Engineer: The target is a Fido domain-containing protein from Isoptericola: MTAAVEYLRLTEVFAIIEYHRWEVRDVGLLDQTVQRPQAVVFGTELYPHLHAKAAALMDSFNRLHPLQDGNKRLSWLAVVIFYRKNGVRLVANVDDAEAFVMGVASDHRPLEDMASWFADHADPKV

The starting design is a 90-residue minibinder: MSSSDYFESVDTPEERELAEKIVELLKKLLERNPGFVERLRKDPENRHIADMLKAMAKFLGGNAVEFALAMFSEEDLRKMYRKLKEEEEQ

Predicted complex (target, then binder):
């Protein structure tokens, strides 16, 4: 029996947005972004592993652009908080984290590659 | 600033203990004086700290420690704690 995943809630994301004074462009897209990690199709989770869920979350922020500005920064913060809610910490130096986020935003990286990066930088390993 | 500094979401025991103290103290002070964060915010010198405490208050229902550790530097956590202690002591 796998442990239940704790998901980021829309109210938590709004708290982050309000603190940074970011502006929401499309609330529906924001909700879709926040919900993507727990998507189910025909009774099966679309993203069955913790790192795949994190990748989906970050990818959705950077593809859907629910904010006027700050989507990259929010995508990183959202993933960090998502991991912490599940007992996992991301460990990376600033330059590596920045390069990764910038690459995701610009290069349409495959979700598998994103999930692999998260797995390499997660503590503990799951 | 050295480029060798890690961008870490990893908390230290010391940072976690600090975040826990902030959460406990914030809960206590909000119960005692619900408007204190807004009062602090009226003073421009305290605006940043007040904004951090306002954000923290949104998480007091469950994940406030994790939110604090994810969102704020150790320096900011220390500033929040000092201000909360000042408020507690009047």
């Amino acid at each position: 029996m796998t442990a239940a995943v704790e998901y980021l809630r829309l109210t938590e994301v709004f708290a982050i947005i309000e603190y940074h004074r970011w502006e929401v462009r499309d609330v529906g897209l924001l909700d879709q972004t926040v919900q993507r990690p727990q998507a189910v199709v025909f009774g099966t989770e679309l993203y069955p592993h913790l790192h795949a869920k994190a990748a989906a979350l970050m990818d959705s922020f950077n593809r859907l652009h629910p904010l006027q500005d700050g989507n990259k920064r929010l995508s990183w913060l959202a993933v960090v908080i998502f991991y912490r809610k599940n007992g996992v910490r991301l460990v990376a130096n600033v330059d590596d984290a920045e390069a990764f986020v910038m690459g995701v935003a610009s290069d349409h990286r495959p979700l598998e590659d994103m999930a692999s990066w998260f797995a390499d930088h997660a503590d503990p390993k799951v | 600033m050295s480029s060798s500094d890690y961008f870490e979401s990893v908390d230290t025991p010391e940072e976690r203990e600090l975040a826990e103290k902030i959460v406990e103290l914030l809960k206590k002070l909000l119960e005692r004086n619900p408007g204190f964060v807004e009062r602090l915010r009226k003073d421009p010198e305290n605006r940043h700290i007040a904004d951090m405490l306002k954000a923290m208050a949104k998480f007091l229902g469950g994940n406030a420690v994790e939110f604090a550790l994810a969102m704020f530097s150790e320096e900011d956590l220390r500033k929040m704690y000092r201000k909360l202690k000042e408020e507690e002591e009047q």

How does it sit?

Analyst: All structures and outcomes here are computed predictions, so real binding may differ. The binder's third and fourth helices supply most of the interface. Its Met52, Ala55, Met71 and Phe72 gather around target Tyr19, while its loop residue Phe7 lies against target Trp76, Val94 and Ala97. Salt bridges join binder Asp11 and Glu66 to target Arg84, binder Asp51 to target Arg21, and binder Lys58 to target Glu18.

Engineer: What does F7Y do?

Analyst: This mutant ranks higher and becomes the reference, the design that further swaps build on. The ring gains a hydroxyl and keeps target Val94, but leaves Trp76 and Ala97. Those contacts don't explain the gain.

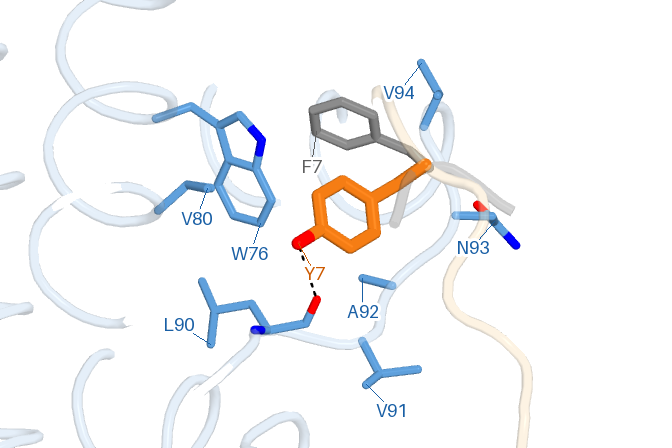
F7Y near target Trp76 and Val94, with the old side chain gray, the new one orange and target residues blue. Only one of the repeated predictions is pictured each time, with dashes for its possible hydrogen bonds; the description keeps to bonds found in a majority of the models.

Engineer: And D51Y+N63W?

Analyst: The pair is predicted to be harmful. Binder Asp51 pairs with target Arg21 in the reference, and binder Asn63, in a loop, hydrogen-bonds to target Lys85. Bulky aromatics may suit these polar sites poorly, but the mutant has no reliable placement to confirm that.

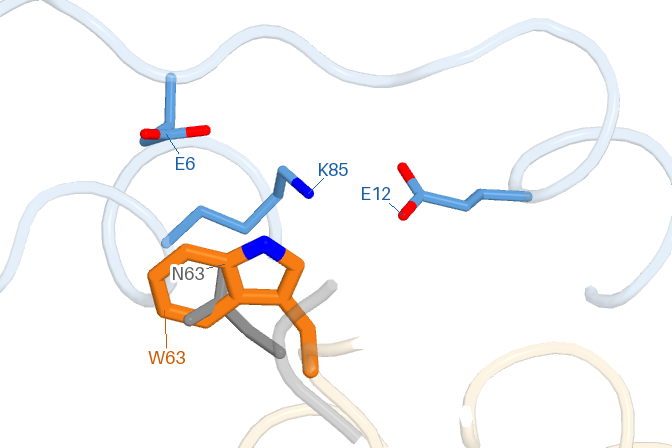
N63W with target Glu6, Glu12 and Lys85.

Engineer: How about Y7F+N63R?

Analyst: It ranks lower, and its position on the target is uncertain. It undoes the favorable tyrosine swap and puts a positive charge where the binder meets target Lys85. Either could contribute.

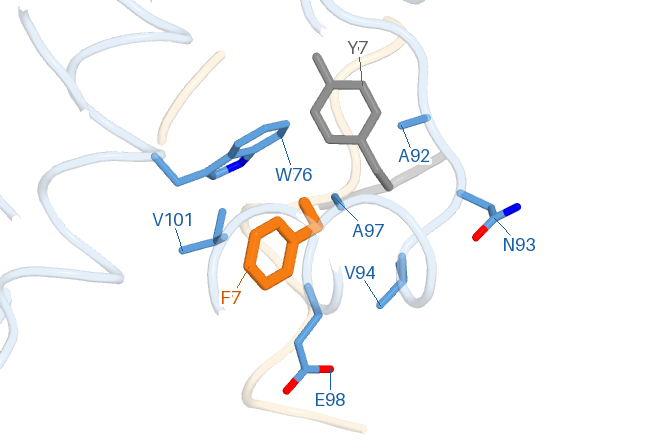
Y7F with target Trp76, Val94 and Ala97.

Engineer: What happens with M1R+K54R+F72L?

Analyst: That is expected to be a weaker binder. In the reference, Met1 has no lasting contact, Lys54 on the third helix forms a salt bridge with target Glu18, and Phe72 rests on target Tyr19. Reshaping the charged group or losing the ring might cost something, but the new contacts are unresolved.

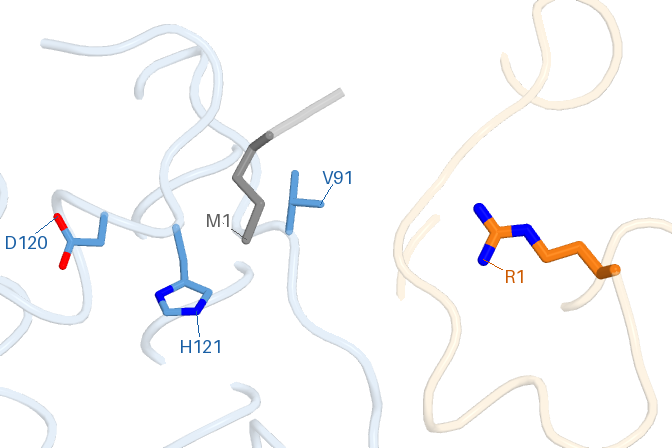
M1R, overlaid on the reference pose, with target Val91, Asp120 and His121.

Engineer: And N63P alone?

Analyst: It ranks lower. Proline still touches target Lys85 but loses the asparagine's hydrogen bond, even as binder Phe59 gains target Ala15. The missing bond or a stiffer loop is a plausible cause.

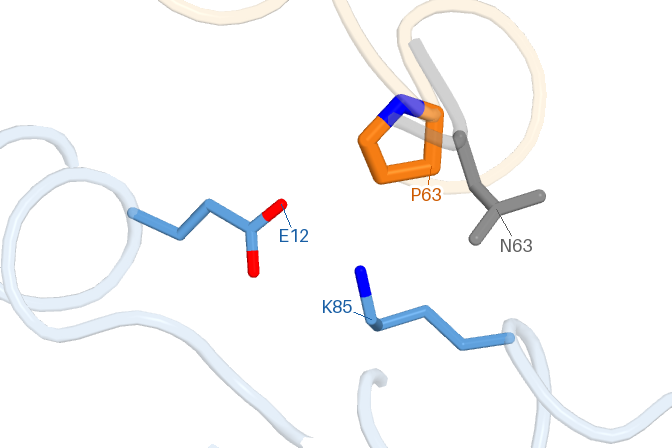
N63P with target Glu12 and Lys85.

Engineer: What about K54S+L69Y?

Analyst: This is predicted to be very harmful. Serine cannot keep the salt bridge to target Glu18, and tyrosine adds bulk on the fourth helix where leucine only grazes target Arg84. With no dependable pose, the blame can't be divided.

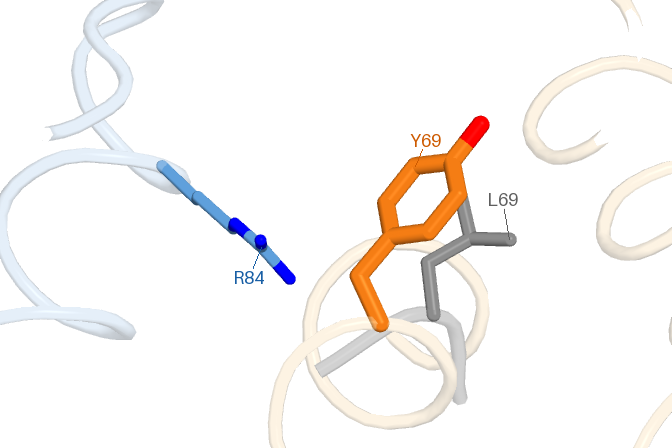
L69Y with target Arg84.

Engineer: How does K58V+S73G fare?

Analyst: It ranks far higher and is the new reference. On the third helix, Lys58 touches target Ala15, whereas valine contacts both Ala15 and Glu12. Binder His48 gains target Tyr19 and binder Phe67 gains target Ile16, though binder Ala55 eases off Tyr19. Compact valine may let the helices settle together. Position 73 makes no steady contact either way, but glycine could help by relaxing its loop.

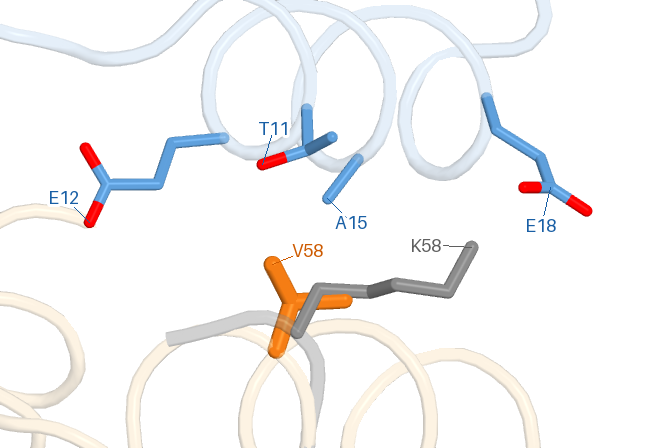
K58V with target Thr11, Glu12, Ala15 and Glu18.

Engineer: And D76K?

Analyst: It is predicted to be harmless, with no gain, so the reference stays. Aspartate on the fifth helix has no steady partner. Lysine just brushes target Tyr19, which binder His48 leaves. This peripheral site seems to tolerate either charge.

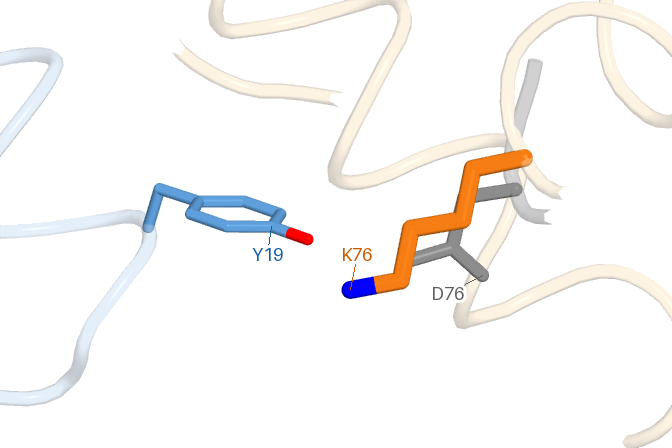
D76K with target Tyr19.

Engineer: What comes of A55L+F59W?

Analyst: A much weaker binder is expected. Both third-helix residues touch more: Leu55 presses on target Ala15, Ile16 and Tyr19, where alanine hardly reaches, and Trp59 adds target Leu8, Ile81 and Lys85 to Glu12. But binder His48 loses target Tyr19, and binder Met71 loses target His20. The extra bulk may wedge the surfaces apart.

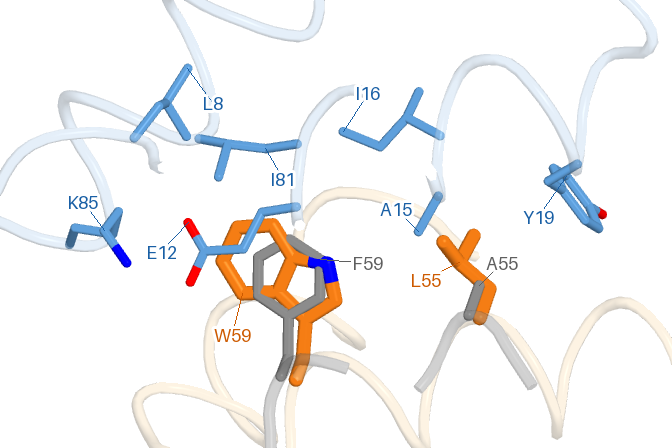
A55L+F59W with target Leu8, Glu12, Ala15, Ile16, Tyr19, Ile81 and Lys85.

Engineer: What about D11H?

Analyst: The mutant ranks lower. The loop aspartate forms salt bridges with target Arg84 and Arg89, while the mostly neutral histidine only skims them. That suggests these arginines favor an acidic partner here.

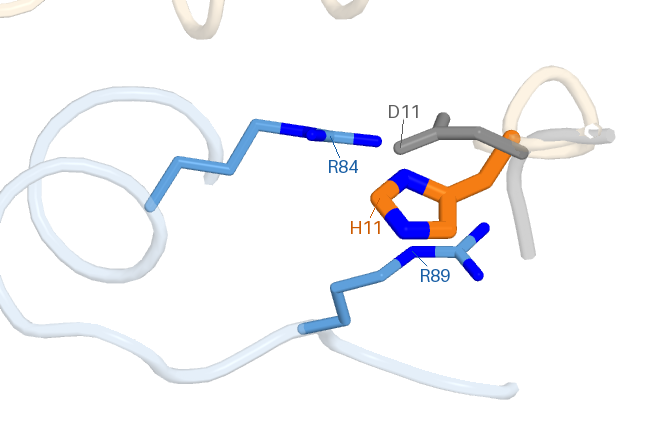
D11H with target Arg84 and Arg89.

Engineer: And Y6E+F59L+E66D?

Analyst: Together they are predicted to be very harmful. Loop position 6 trades target Val91, Ala92 and Asn93 for a salt bridge with Arg73. Leu59 keeps target Glu12 and adds Ala15. Asp66, on the fourth helix, still touches target Arg84 but loses the salt bridge, perhaps being too short. Binder Asn63 also loses its hydrogen bond to target Lys85. No swap is isolated as the cause.

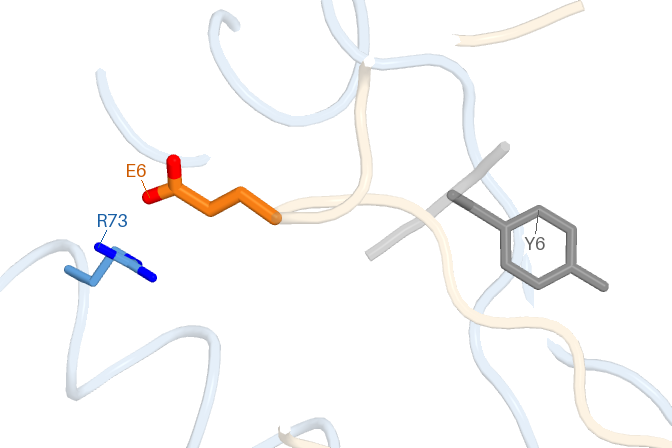
Y6E with target Arg73, the old binder overlaid on the new pose.

Engineer: What does E8P do?

Analyst: It ranks about level and isn't kept. The loop glutamate touches target Val80 and pairs with Arg84. Proline lies against target Trp76 instead, and binder Tyr7 gains a hydrogen bond to target Glu98. The salt bridge appears either dispensable or compensated.

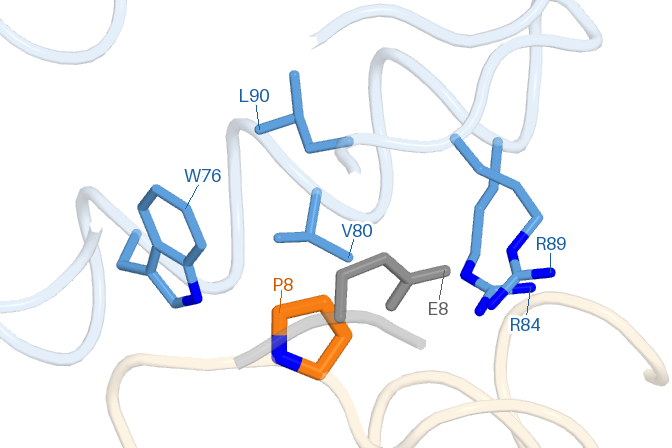
E8P with target Trp76, Val80 and Arg84.

Engineer: How about H48Y+V58S+E66D?

Analyst: It ranks far lower. All three sites give something up: Tyr48 scarcely reaches target Tyr19, Ser58 loses most of valine's packing on target Glu12 and Ala15, and Asp66 again lacks the salt bridge to target Arg84. Both mutants carrying E66D fall sharply, which makes it suspect, though it comes with other swaps each time.

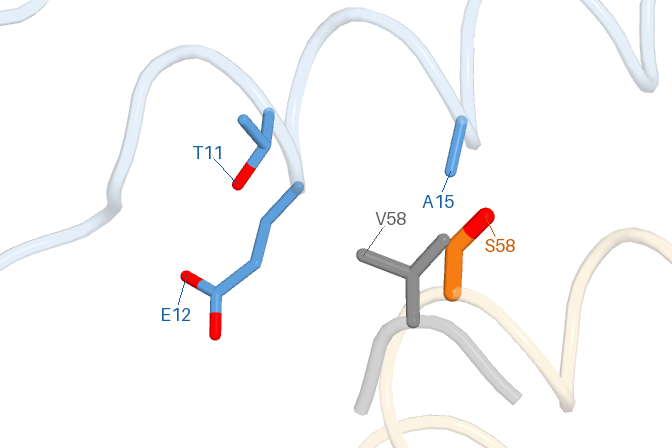
V58S with target Thr11, Glu12 and Ala15.

Engineer: And R16Y+K54F?

Analyst: That is expected to be a far weaker binder. On the first helix, Tyr16 replaces a positive charge near target Arg84 and Arg89 with a hydrogen bond to Arg89, which looks favorable. Phe54 touches target Glu18 but cannot pair with its charge, and binder Arg41 takes over that role. Losing Lys54 may be the cost, since all three mutants replacing it rank lower, though none changes it alone.

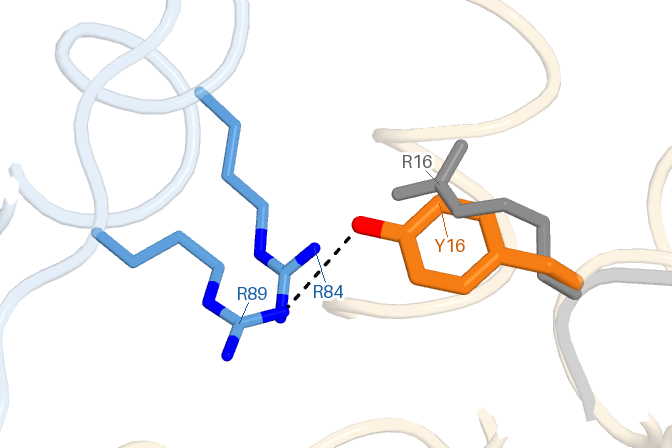
R16Y with target Arg84 and Arg89.

Engineer: What about R41A?

Analyst: The ranking hardly moves, so the reference stands. Alanine removes a second-helix positive charge near target Arg21 and makes no lasting contact itself, while binder Asp5 gains a salt bridge with target Arg73. That repulsion seems to matter little.

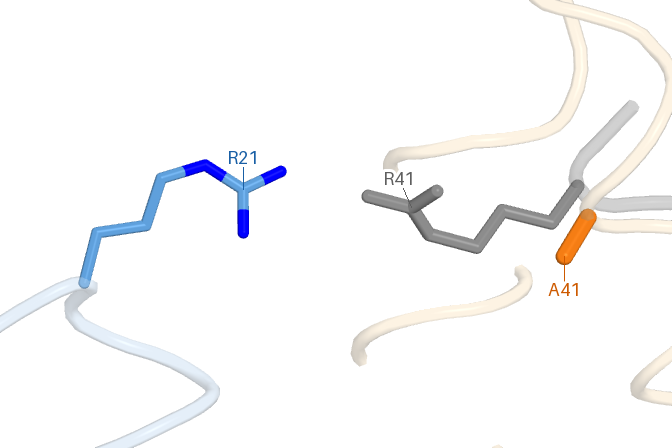
R41A with target Arg21.

Engineer: And Y6V+E8R+D51S?

Analyst: The combination is predicted to be helpful and becomes the reference. Position 6 moves from target Val91, Ala92 and Asn93 to Arg73 and Leu77, with a backbone hydrogen bond to Trp76. Binder Tyr7 gains target Arg73, and binder Ser9 bonds to the backbone of target Ala92. Arg8 and Ser51 make only glancing contacts, giving up salt bridges to target Arg84 and Arg21, respectively. A better-seated loop may outweigh those losses, but no single swap can be credited.

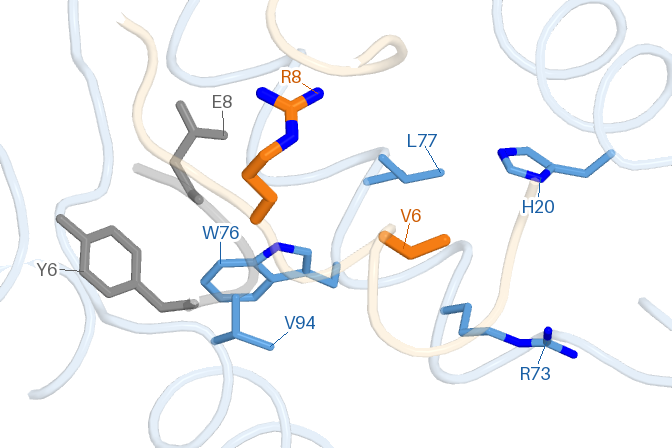
Y6V+E8R with target Arg73, Trp76, Leu77 and Val94, the old binder overlaid on the new pose.

Engineer: Which design is best overall?

Analyst: The one carrying Y6V+F7Y+E8R+D51S+K58V+S73G. It ranks far higher than the start, with a confidently predicted interface: MSSSDVYRSVDTPEERELAEKIVELLKKLLERNPGFVERLRKDPENRHIASMLKAMAVFLGGNAVEFALAMFGEEDLRKMYRKLKEEEEQ

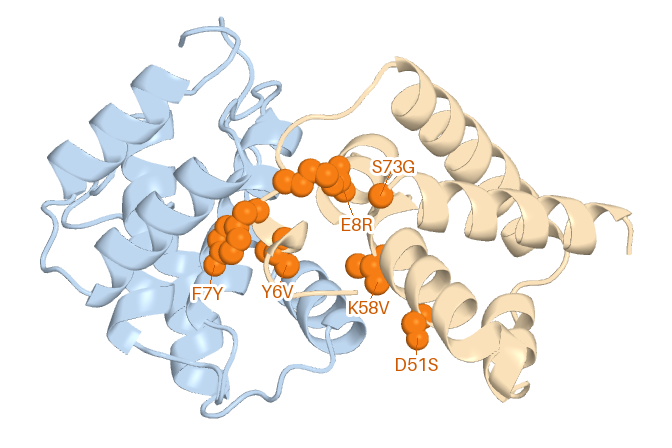
The final complex, with the target pale blue, the binder pale orange and side chains that differ from the start as orange spheres.

Engineer: So what does this target want from a binder?

Analyst: The predictions favor a mostly nonpolar center, with binder His48, Met52, Met71 and Phe72 around target Tyr19, and binder Phe59, Phe67 and Ala70 on target Ile81. Compact valine appears to suit binder positions 6 and 58. Tyrosine is preferred at 7, where it ends up among target Arg73, Trp76, Val94, Ala97, Glu98 and Val101.

Around that center, they favor the binder's acidic Asp11 and Glu66 facing target Arg84, its Lys54 facing target Glu18, and its Asn63 hydrogen-bonding to target Lys85. Single swaps support Asp11 and Asn63, while the case for Lys54 and Glu66 rests on combinations.

They argue against removing those polar partners or enlarging positions 55 and 59 together, even when that adds contacts. Charge at binder positions 8, 41 and 76 appears much freer to vary.